The binder covers a mostly helical face of a putative transferase from Klebsiella, running from a polar patch with a short loop to a stretch rich in leucine and valine. It is a 79-residue minibinder that meets this surface with its first and second helices. Everything said here about structures and binding is computed, not measured.

Target sequence: MLLASVLERMGDDAGAWDHYYKASWSGNCRDAAWWSLARLAMKRGDVADALEKVNTSLRFNASNPLAMGLKALALANSGQKKAALEFIFASLEQYPLSYPLHCARWMIERSDDARETLLRITGRRGVNASLLAGWLLSIGQTSAVKEVLCGSGQSGSAADALACVAK

Starting binder: NEKSEKEIAKLMELKELFGEVVEAIEKKMEKISKMSSDDDSDEGRRERSNLEQEIDMNMDAADFIKKMMVKLARKLAKQ

This is the structural model for those sequences.
């Protein structure tokens, strides 16, 4: 796990992939390894592979909201928006305050209710918006970061400053 | 001069935000350090794994904020 993470941060995604795959055979870290393989697949736009890998991660650890958010986005991006929303609402029963799940809901629905809910959960504190931005970056959703940060805090807040600079 | 003052204010806000994200990381690391070494259950392992993955995401947020601070500082230095 650690070597693969270092290789990824150095931009060696192929080396990272190989070492995450080796780690997937370890009972202690296989859920995290499959999660990281799903992230790499999503970063390269291979949505079908990302969905397969995140499903494998969730079989070993069904209680990971980070992976649940990625699964929802992968389902929606594969043309399964109804299944994605059903999965989100089922998962929110277990994790009603999950930033990844509420963010995924808003990115899929684009409804005022989903946006208001996301802002309520995250938008009062710049640190919460930043943690959500970290999740988006880790799954290759870089273009969504500015969208998520815009209007997530009060004017003149740290969240507003970050959104303005991020453009 | 007004533009420079607004950009300095933004830089100070980003510095404060960076500190808050680092504090969130430290709290999660402390939570892990307080977890029993005797808890070898699947539930205990998953809780630890989830916290470690959250720390990794928080590190990405911190790196992003730092990059934006550097970008803004370079802009100020050109003025």
């Amino acid at each position: 796990m650690l070597l693969a993470s270092v290789l990824e941060r150095m931009g060696d995604d192929a080396g990272a992939w190989d070492h995450y795959y080796k780690a997937s055979w370890s009972g202690n870290c296989r859920d995290a390894a499959w999660w990281s393989l799903a992230r790499l697949a999503m970063k390269r736009g291979d949505v079908a592979d990302a969905l397969e890998k995140v499903n494998t991660s969730l079989r070993f650890n069904a209680s990971n909201p980070l992976a649940m958010g990625l699964k929802a986005l992968a389902l929606a991006n594969s043309g399964q928006k109804k299944a994605a929303l059903e999965f989100i609402f089922a998962s929110l029963e277990q994790y009603p305050l999950s930033y990844p799940l509420h963010c995924a809901r808003w990115m899929i629905e684009r409804s005022d209710d989903a946006r208001e809910t996301l802002l309520r959960i995250t938008g009062r504190r710049g640190v919460n918006a930043s943690l959500l931005a970290g999740w988006l970056l880790s799954i290759g959703q870089t273009s969504a970061v500015k969208e998520v940060l815009c209007g997530s805090g009060q004017s003149g807040s740290a969240a507003d400053a970050l959104a303005c600079v991020a453009k | 001069n007004e533009k420079s003052e607004k950009e300095i204010a933004k830089l100070m806000e980003l510095k404060e935000l960076f500190g808050e994200v680092v504090e969130a990381i430290e709290k999660k690391m402390e939570k892990i350090s307080k977890m029993s070494s005797d808890d070898d259950s699947d539930e205990g392992r998953r809780e630890r794994s989830n916290l470690e993955q959250e720390i990794d995401m928080n590190m990405d947020a911190a790196d992003f904020i730092k990059k934006m601070m550097v970008k803004l500082a370079r802009k100020l230095a050109k003025q």

Each step makes changes to the template, the best design so far, which is initially the starting binder. All changes are in the binder, and target residues are identified as such.

## Step 1: positions 57 and 68

What does M57H/M68F do to the second helix? It is predicted to diminish binding greatly. Met57 lies against target Trp135 and Ser138, and Met68 against target Leu162, Val165 and Ala166. Rigid rings may fit poorly where flexible chains did, but the variant cannot be placed reliably.

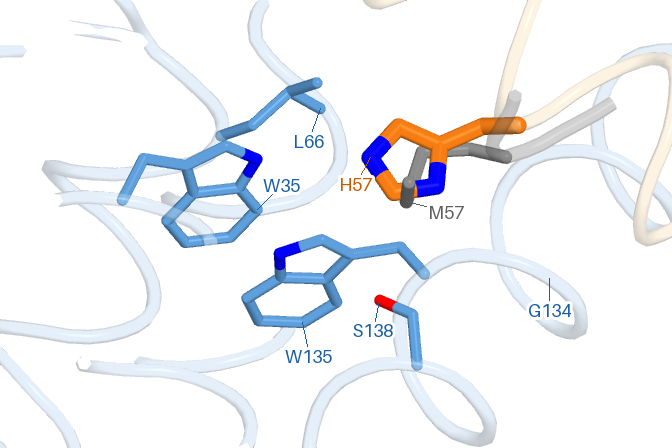
M57H near target Trp135 and Ser138, with the old side chain gray, the new one orange and target residues blue. Here and below, any dashes link polar atoms that lie close in one sampled model; the text follows the consensus of the predictions, so the two can differ.

## Step 2: positions 45 and 64

How does R45Y/F64R fare? Predicted affinity is far lower, and the model settles on no dependable arrangement. Arg45 only grazes the target, whereas Phe64 sits among target Leu137, Val145, Leu162 and Ala166. A charge in that nonpolar pocket is the likelier problem.

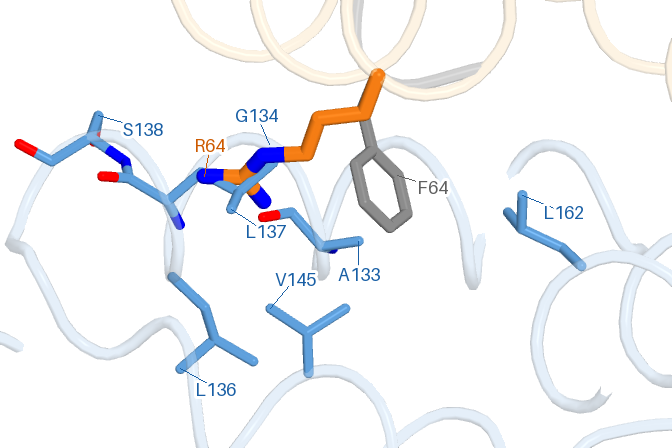
F64R, overlaid on the earlier design's pose, near target Leu137, Val145 and Leu162.

## Step 3: positions 14 and 53

What follows from L14F/Q53E? The pair is predicted to be severely damaging, leaving the binder's position uncertain. Leu14 touches target Leu162, while Gln53 hydrogen-bonds to target Trp35 and Asn64. The ring may crowd its site, or glutamate may be repelled by nearby target Asp31.

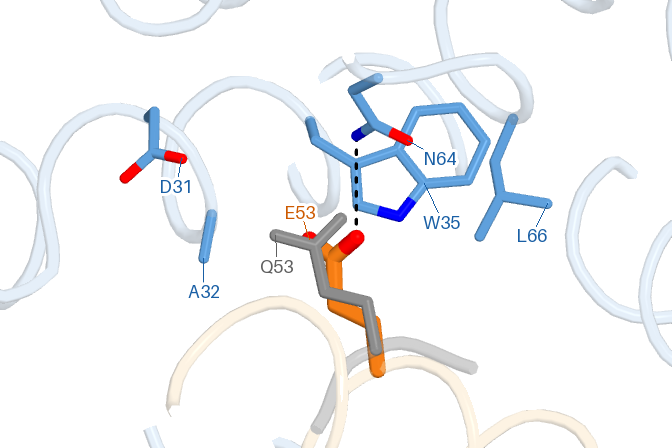
Q53E near target Asp31, Trp35 and Asn64.

## Step 4: positions 60 and 64

What is the effect of D60I/F64Y? It is predicted to boost binding greatly, and this design becomes the template. Asp60 gives up a salt bridge to target Arg9, and isoleucine instead nestles against target Gly134, Leu137 and Ser138. Tyr64 keeps the ring's contacts with target Leu137 and Leu162. Covering more nonpolar surface plausibly outweighs the lost charge pair, though neither change is tested alone.

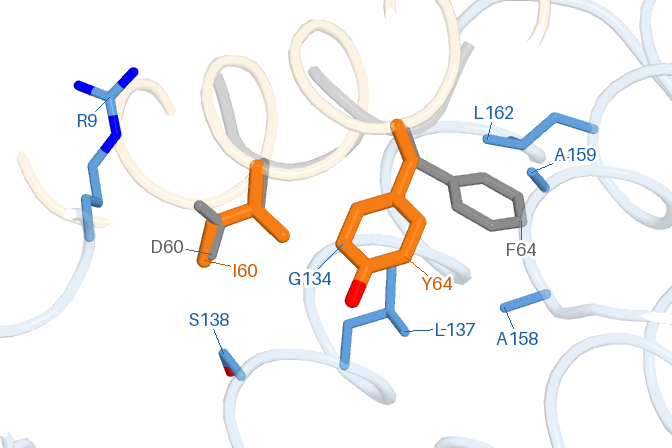
D60I/F64Y near target Arg9, Gly134, Leu137, Ser138 and Leu162.

## Step 5: positions 24 and 50

How does the template respond to A24M/N50K? Affinity is expected to fall sharply. Met24 reaches target Val127 and Leu131, where alanine hardly touched. However, Lys50 loses asparagine's hydrogen bonds to target Asn61 and the Ser63 backbone, suggesting that this loop prefers a short amide.

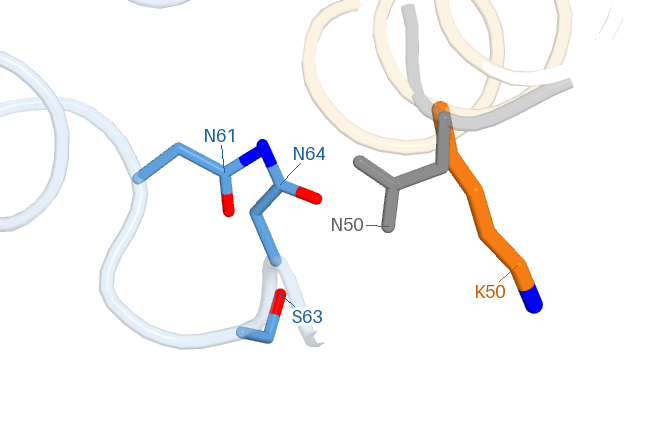
N50K near target Asn61, Ser63 and Asn64.

## Step 6: positions 53 and 63

Where does Q53F/D63Y lead? Predicted affinity is lower. Phe53 spreads across target Ala32, Trp35, Asn64 and Leu66, without glutamine's hydrogen bond to Trp35. Tyr63 loses aspartate's salt bridge to target Arg9 and finds no lasting replacement. Either the added bulk or the lost charge pair could be responsible.

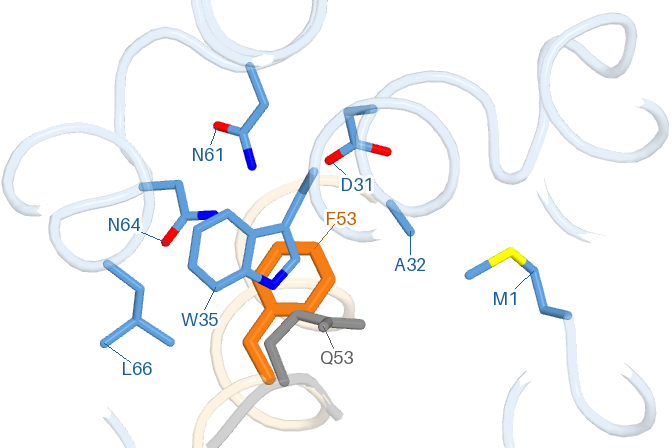
Q53F near target Ala32, Trp35, Asn64 and Leu66.

## Step 7: positions 21 and 54

What happens with V21H/E54P? It is predicted to be highly damaging. His21 hydrogen-bonds to target Ser130, which valine merely brushed. Pro54 drops glutamate's faint contacts and, lacking a backbone NH, may distort the second helix. That would fit the binder's loss of Asn50's bond to target Ser63 and Asp63's bridge to target Arg9.

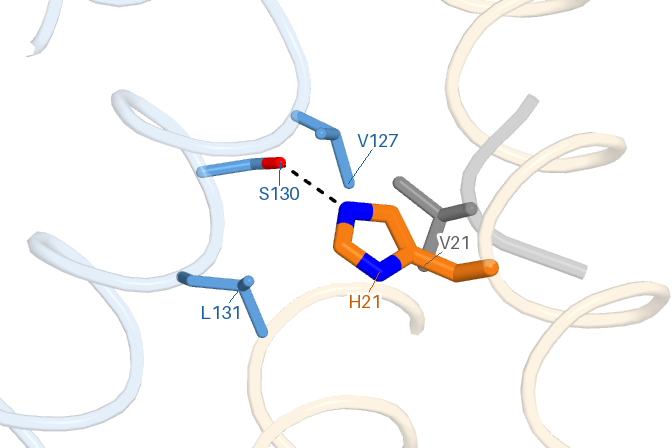
V21H near target Val127, Ser130 and Leu131.

## Step 8: positions 20 and 53

What does E20V/Q53Y bring? It is expected to reduce affinity substantially. Val20 touches target Val127, as glutamate did. Tyr53 leaves target Trp35 and hydrogen-bonds to target Asp31, while binder Ser49 loses its own bond there. The large ring may disturb this polar patch, and valine also favors helices less than glutamate does.

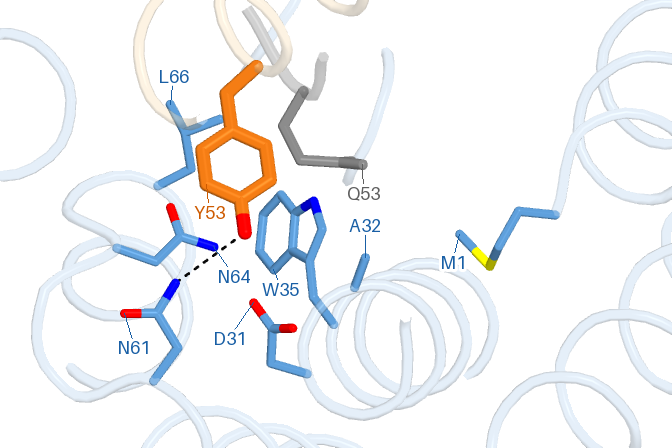
Q53Y near target Asp31, Trp35, Asn64 and Leu66.

## Step 9: positions 13 and 60

How does E13Q/I60L compare? It is predicted to be tolerated, with no clear gain, so the template stands. Gln13 bonds to the backbone of target Gly156, where glutamate had no stable partner. Leu60 retains only target Ser138 among isoleucine's contacts. A small gain and a small loss may cancel.

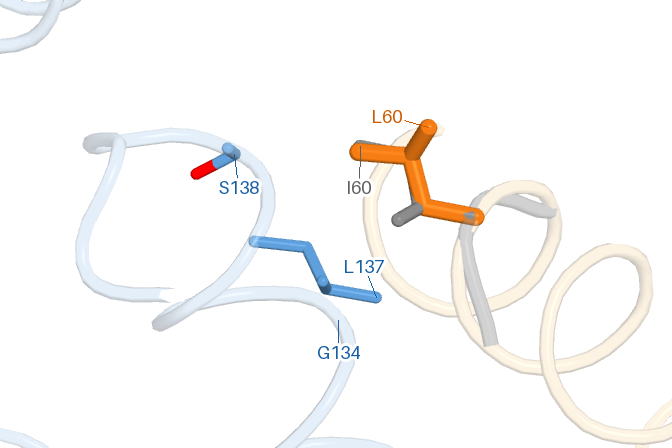
I60L near target Gly134, Leu137 and Ser138.

## Step 10: positions 17 and 59

What comes of L17M/M59N? The pair is predicted to diminish binding. Residue 17 moves from target Gly126 to Ala158 and Leu162, while binder Ile65 loses touch with that leucine. Asn59 sits closer against target Arg9 than methionine did. These exchanges offer no clear explanation.

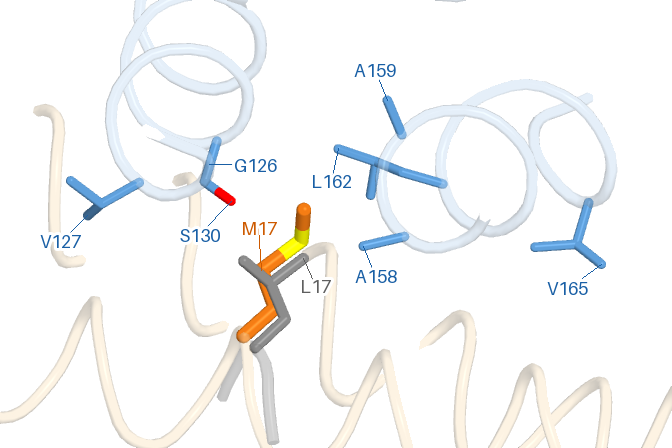
L17M near target Gly126, Ala158 and Leu162.

## Step 11: positions 17 and 53

What about L17A/Q53F? Predicted affinity is much lower. Ala17 loses target Gly126, and Phe53 again spreads over target Trp35 and its neighbors. The binder shifts, breaking the bonds from its Ser49 and Asn50 to target Asp31 and Asn61. Shrinking one side chain while enlarging another may unseat it.

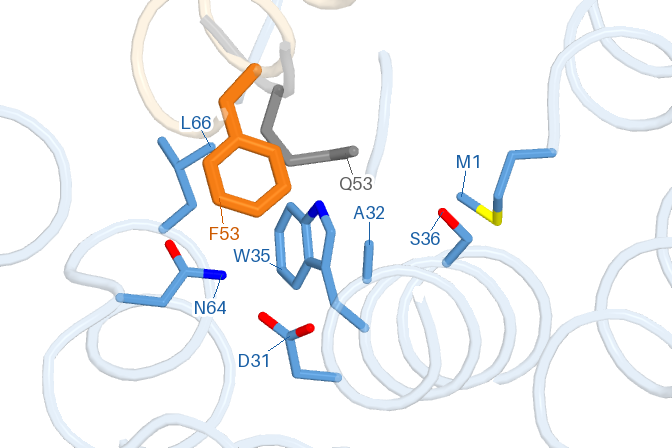
Q53F near target Asp31, Ala32, Trp35, Asn64 and Leu66.

## Step 12: positions 13 and 61

How does E13F/A61N turn out? It is predicted to be very damaging, and no trustworthy complex emerges. Glu13 has no persistent contact in this template, but Ala61 rests directly on target Ser130. There may be no room for asparagine.

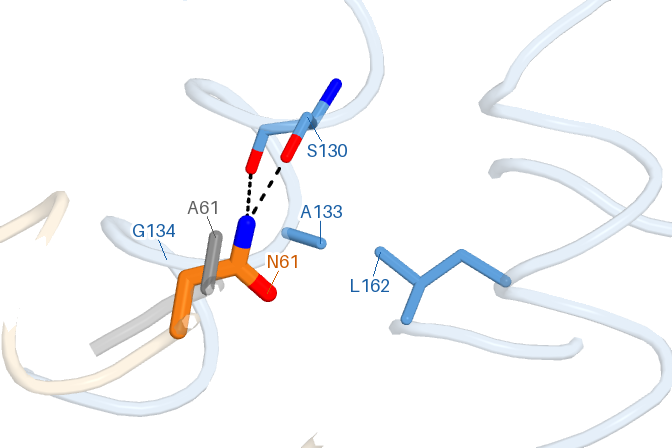
A61N near target Ser130, Ala133 and Gly134.

## Step 13: positions 21 and 68

What does V21N/M68L do? It is expected to enhance affinity, and both changes enter the template. Asn21 turns valine's glancing contact with target Ser130 into a hydrogen bond. Leu68 settles on target Val165, whereas methionine had no steady partner. Both suit their surroundings chemically, though histidine's similar bond in step 7 shows that this bond alone guarantees nothing.

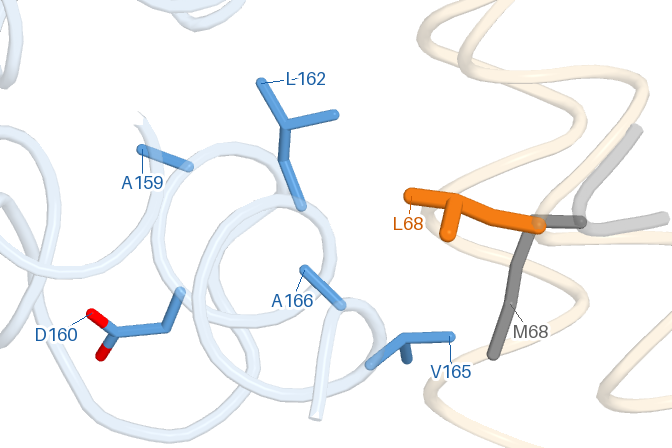
M68L near target Leu162, Val165 and Ala166.

## Step 14: positions 13 and 61

What results from E13S/A61Q? Predicted affinity drops steeply, with no credible placement of the binder. Glu13 now touches target Gly156 and Ser157, so shortening it could matter. Still, a second enlargement of Ala61 with the same outcome suggests crowding against target Ser130.

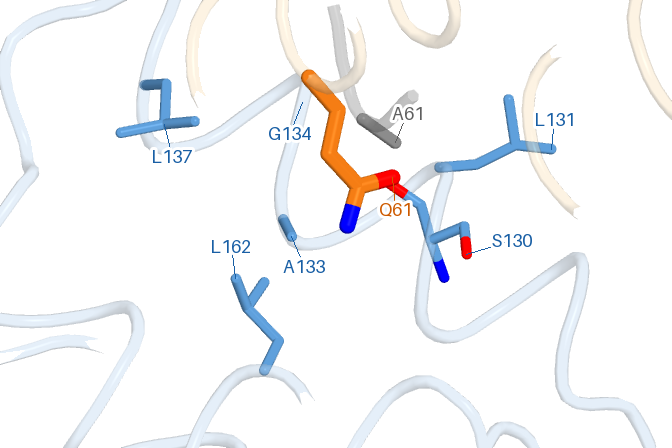
A61Q near target Ser130, Ala133 and Gly134.

## Step 15: positions 17 and 20

What is the verdict on L17Q/E20K? Predicted affinity is essentially unchanged, and the template stays. Gln17 keeps target Gly126 and Ala158 but lets go of Ser130 and Leu162. Residue 20 only skims target Val127 with either charge. Position 17 apparently need not be strictly nonpolar.

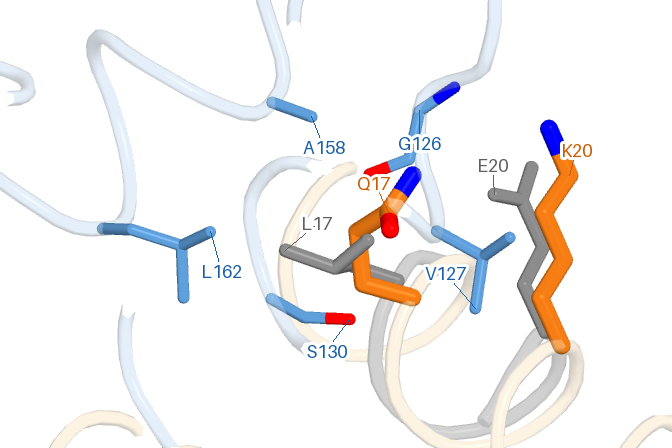
L17Q/E20K near target Gly126, Val127, Ser130, Ala158 and Leu162.

## Step 16: positions 10 and 71

How does K10Q/K71D perform? It is predicted to be advantageous and is carried forward. Gln10 rests on target Ala161, which lysine scarcely reached. Asp71 forms a salt bridge with target Lys167, where Lys71 had no stable contact, and binder Tyr64 gains a bond to that residue's backbone. Better charge matching is a plausible cause.

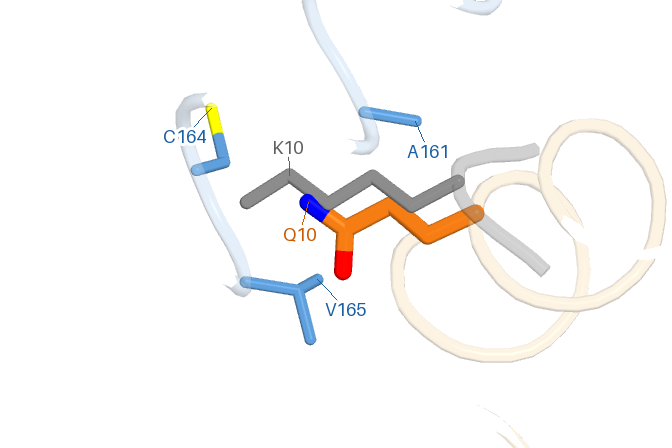
K10Q near target Ala161, Cys164 and Val165.

## Step 17: positions 12 and 53

What does M12R/Q53G amount to? It is predicted to be tolerated, without displacing the template. Residue 12 makes no lasting contact either way. Gly53 abandons glutamine's bonds to target Trp35 and Asn64, while binder Arg46 gains one to the target Phe60 backbone. Glutamine's bonds thus look dispensable, hinting that earlier replacements here suffered from bulk, charge or their accompanying changes.

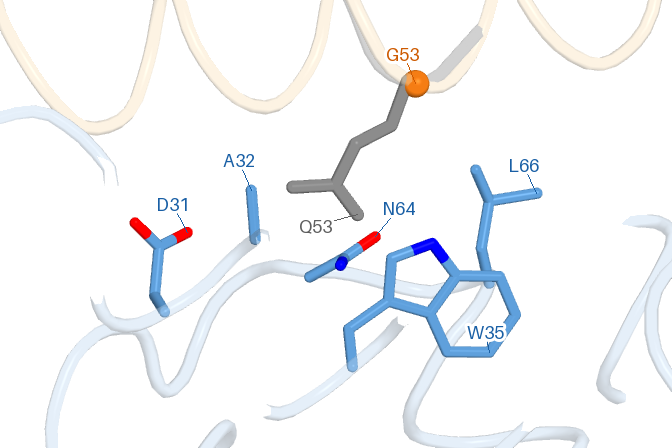
Q53G near target Ala32, Trp35, Asn64 and Leu66.

## Step 18: positions 13 and 64

What is the outcome of E13D/Y64K? It is expected to reduce affinity. Asp13 loses glutamate's contacts, including a bond to the target Ala158 backbone. Lys64 still touches target Leu137 and Leu162 but relinquishes Ala133, Val145 and the Lys167 backbone bond. A slender, charged chain probably fills this pocket less well than a ring.

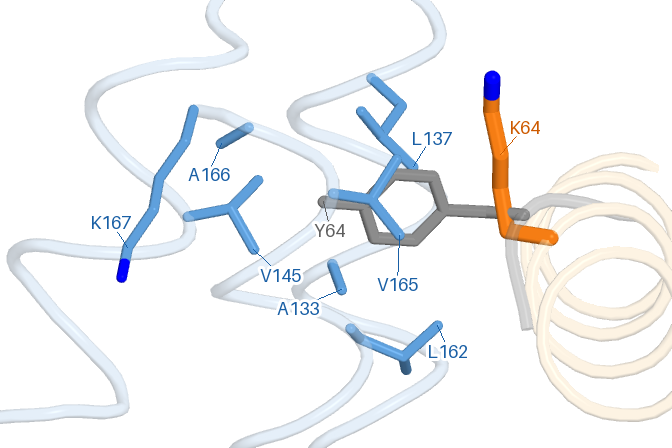
Y64K near target Ala133, Leu137, Val145, Leu162 and Lys167.

## What the target wants

The best design comes from step 16 and carries K10Q/V21N/D60I/F64Y/M68L/K71D. Its interface is modelled with confidence, and its predicted affinity is far higher than the starting binder's.

Final binder: NEKSEKEIAQLMELKELFGENVEAIEKKMEKISKMSSDDDSDEGRRERSNLEQEIDMNMIAADYIKKLMVDLARKLAKQ

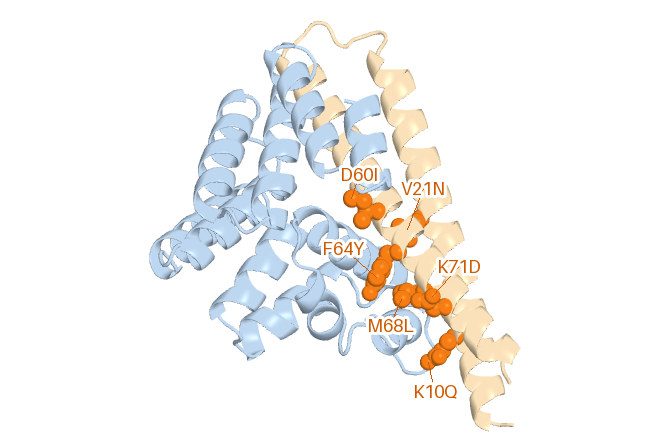
The final complex, with the target pale blue, the binder pale orange and side chains that differ from the start as orange spheres.

Because the changes came in pairs, individual preferences are inferences. The predictions favor a largely nonpolar center on the binder's second helix: isoleucine or leucine at 60 by target Ser138, an aromatic ring at 64 against target Leu137 and Leu162, and leucine at 68 on target Val165. Met57 covers target Trp135, and a small Ala61 fits against target Ser130. On the first helix, Leu14 meets target Leu162, while position 17 accepts leucine or glutamine.

Around this center, the predictions favor matched polar partners: binder Asn50 for the loop at target Asn61, Ser49 for target Asp31, Asn21 for target Ser130 and Asp71 for target Lys167. Gln10 and Glu13 lie along the helix bearing target Ala158 and Ala161. The predictions argue against positive charge at 50 or 64, larger side chains at 61, aromatic rings or glutamate at 53, and proline within the second helix.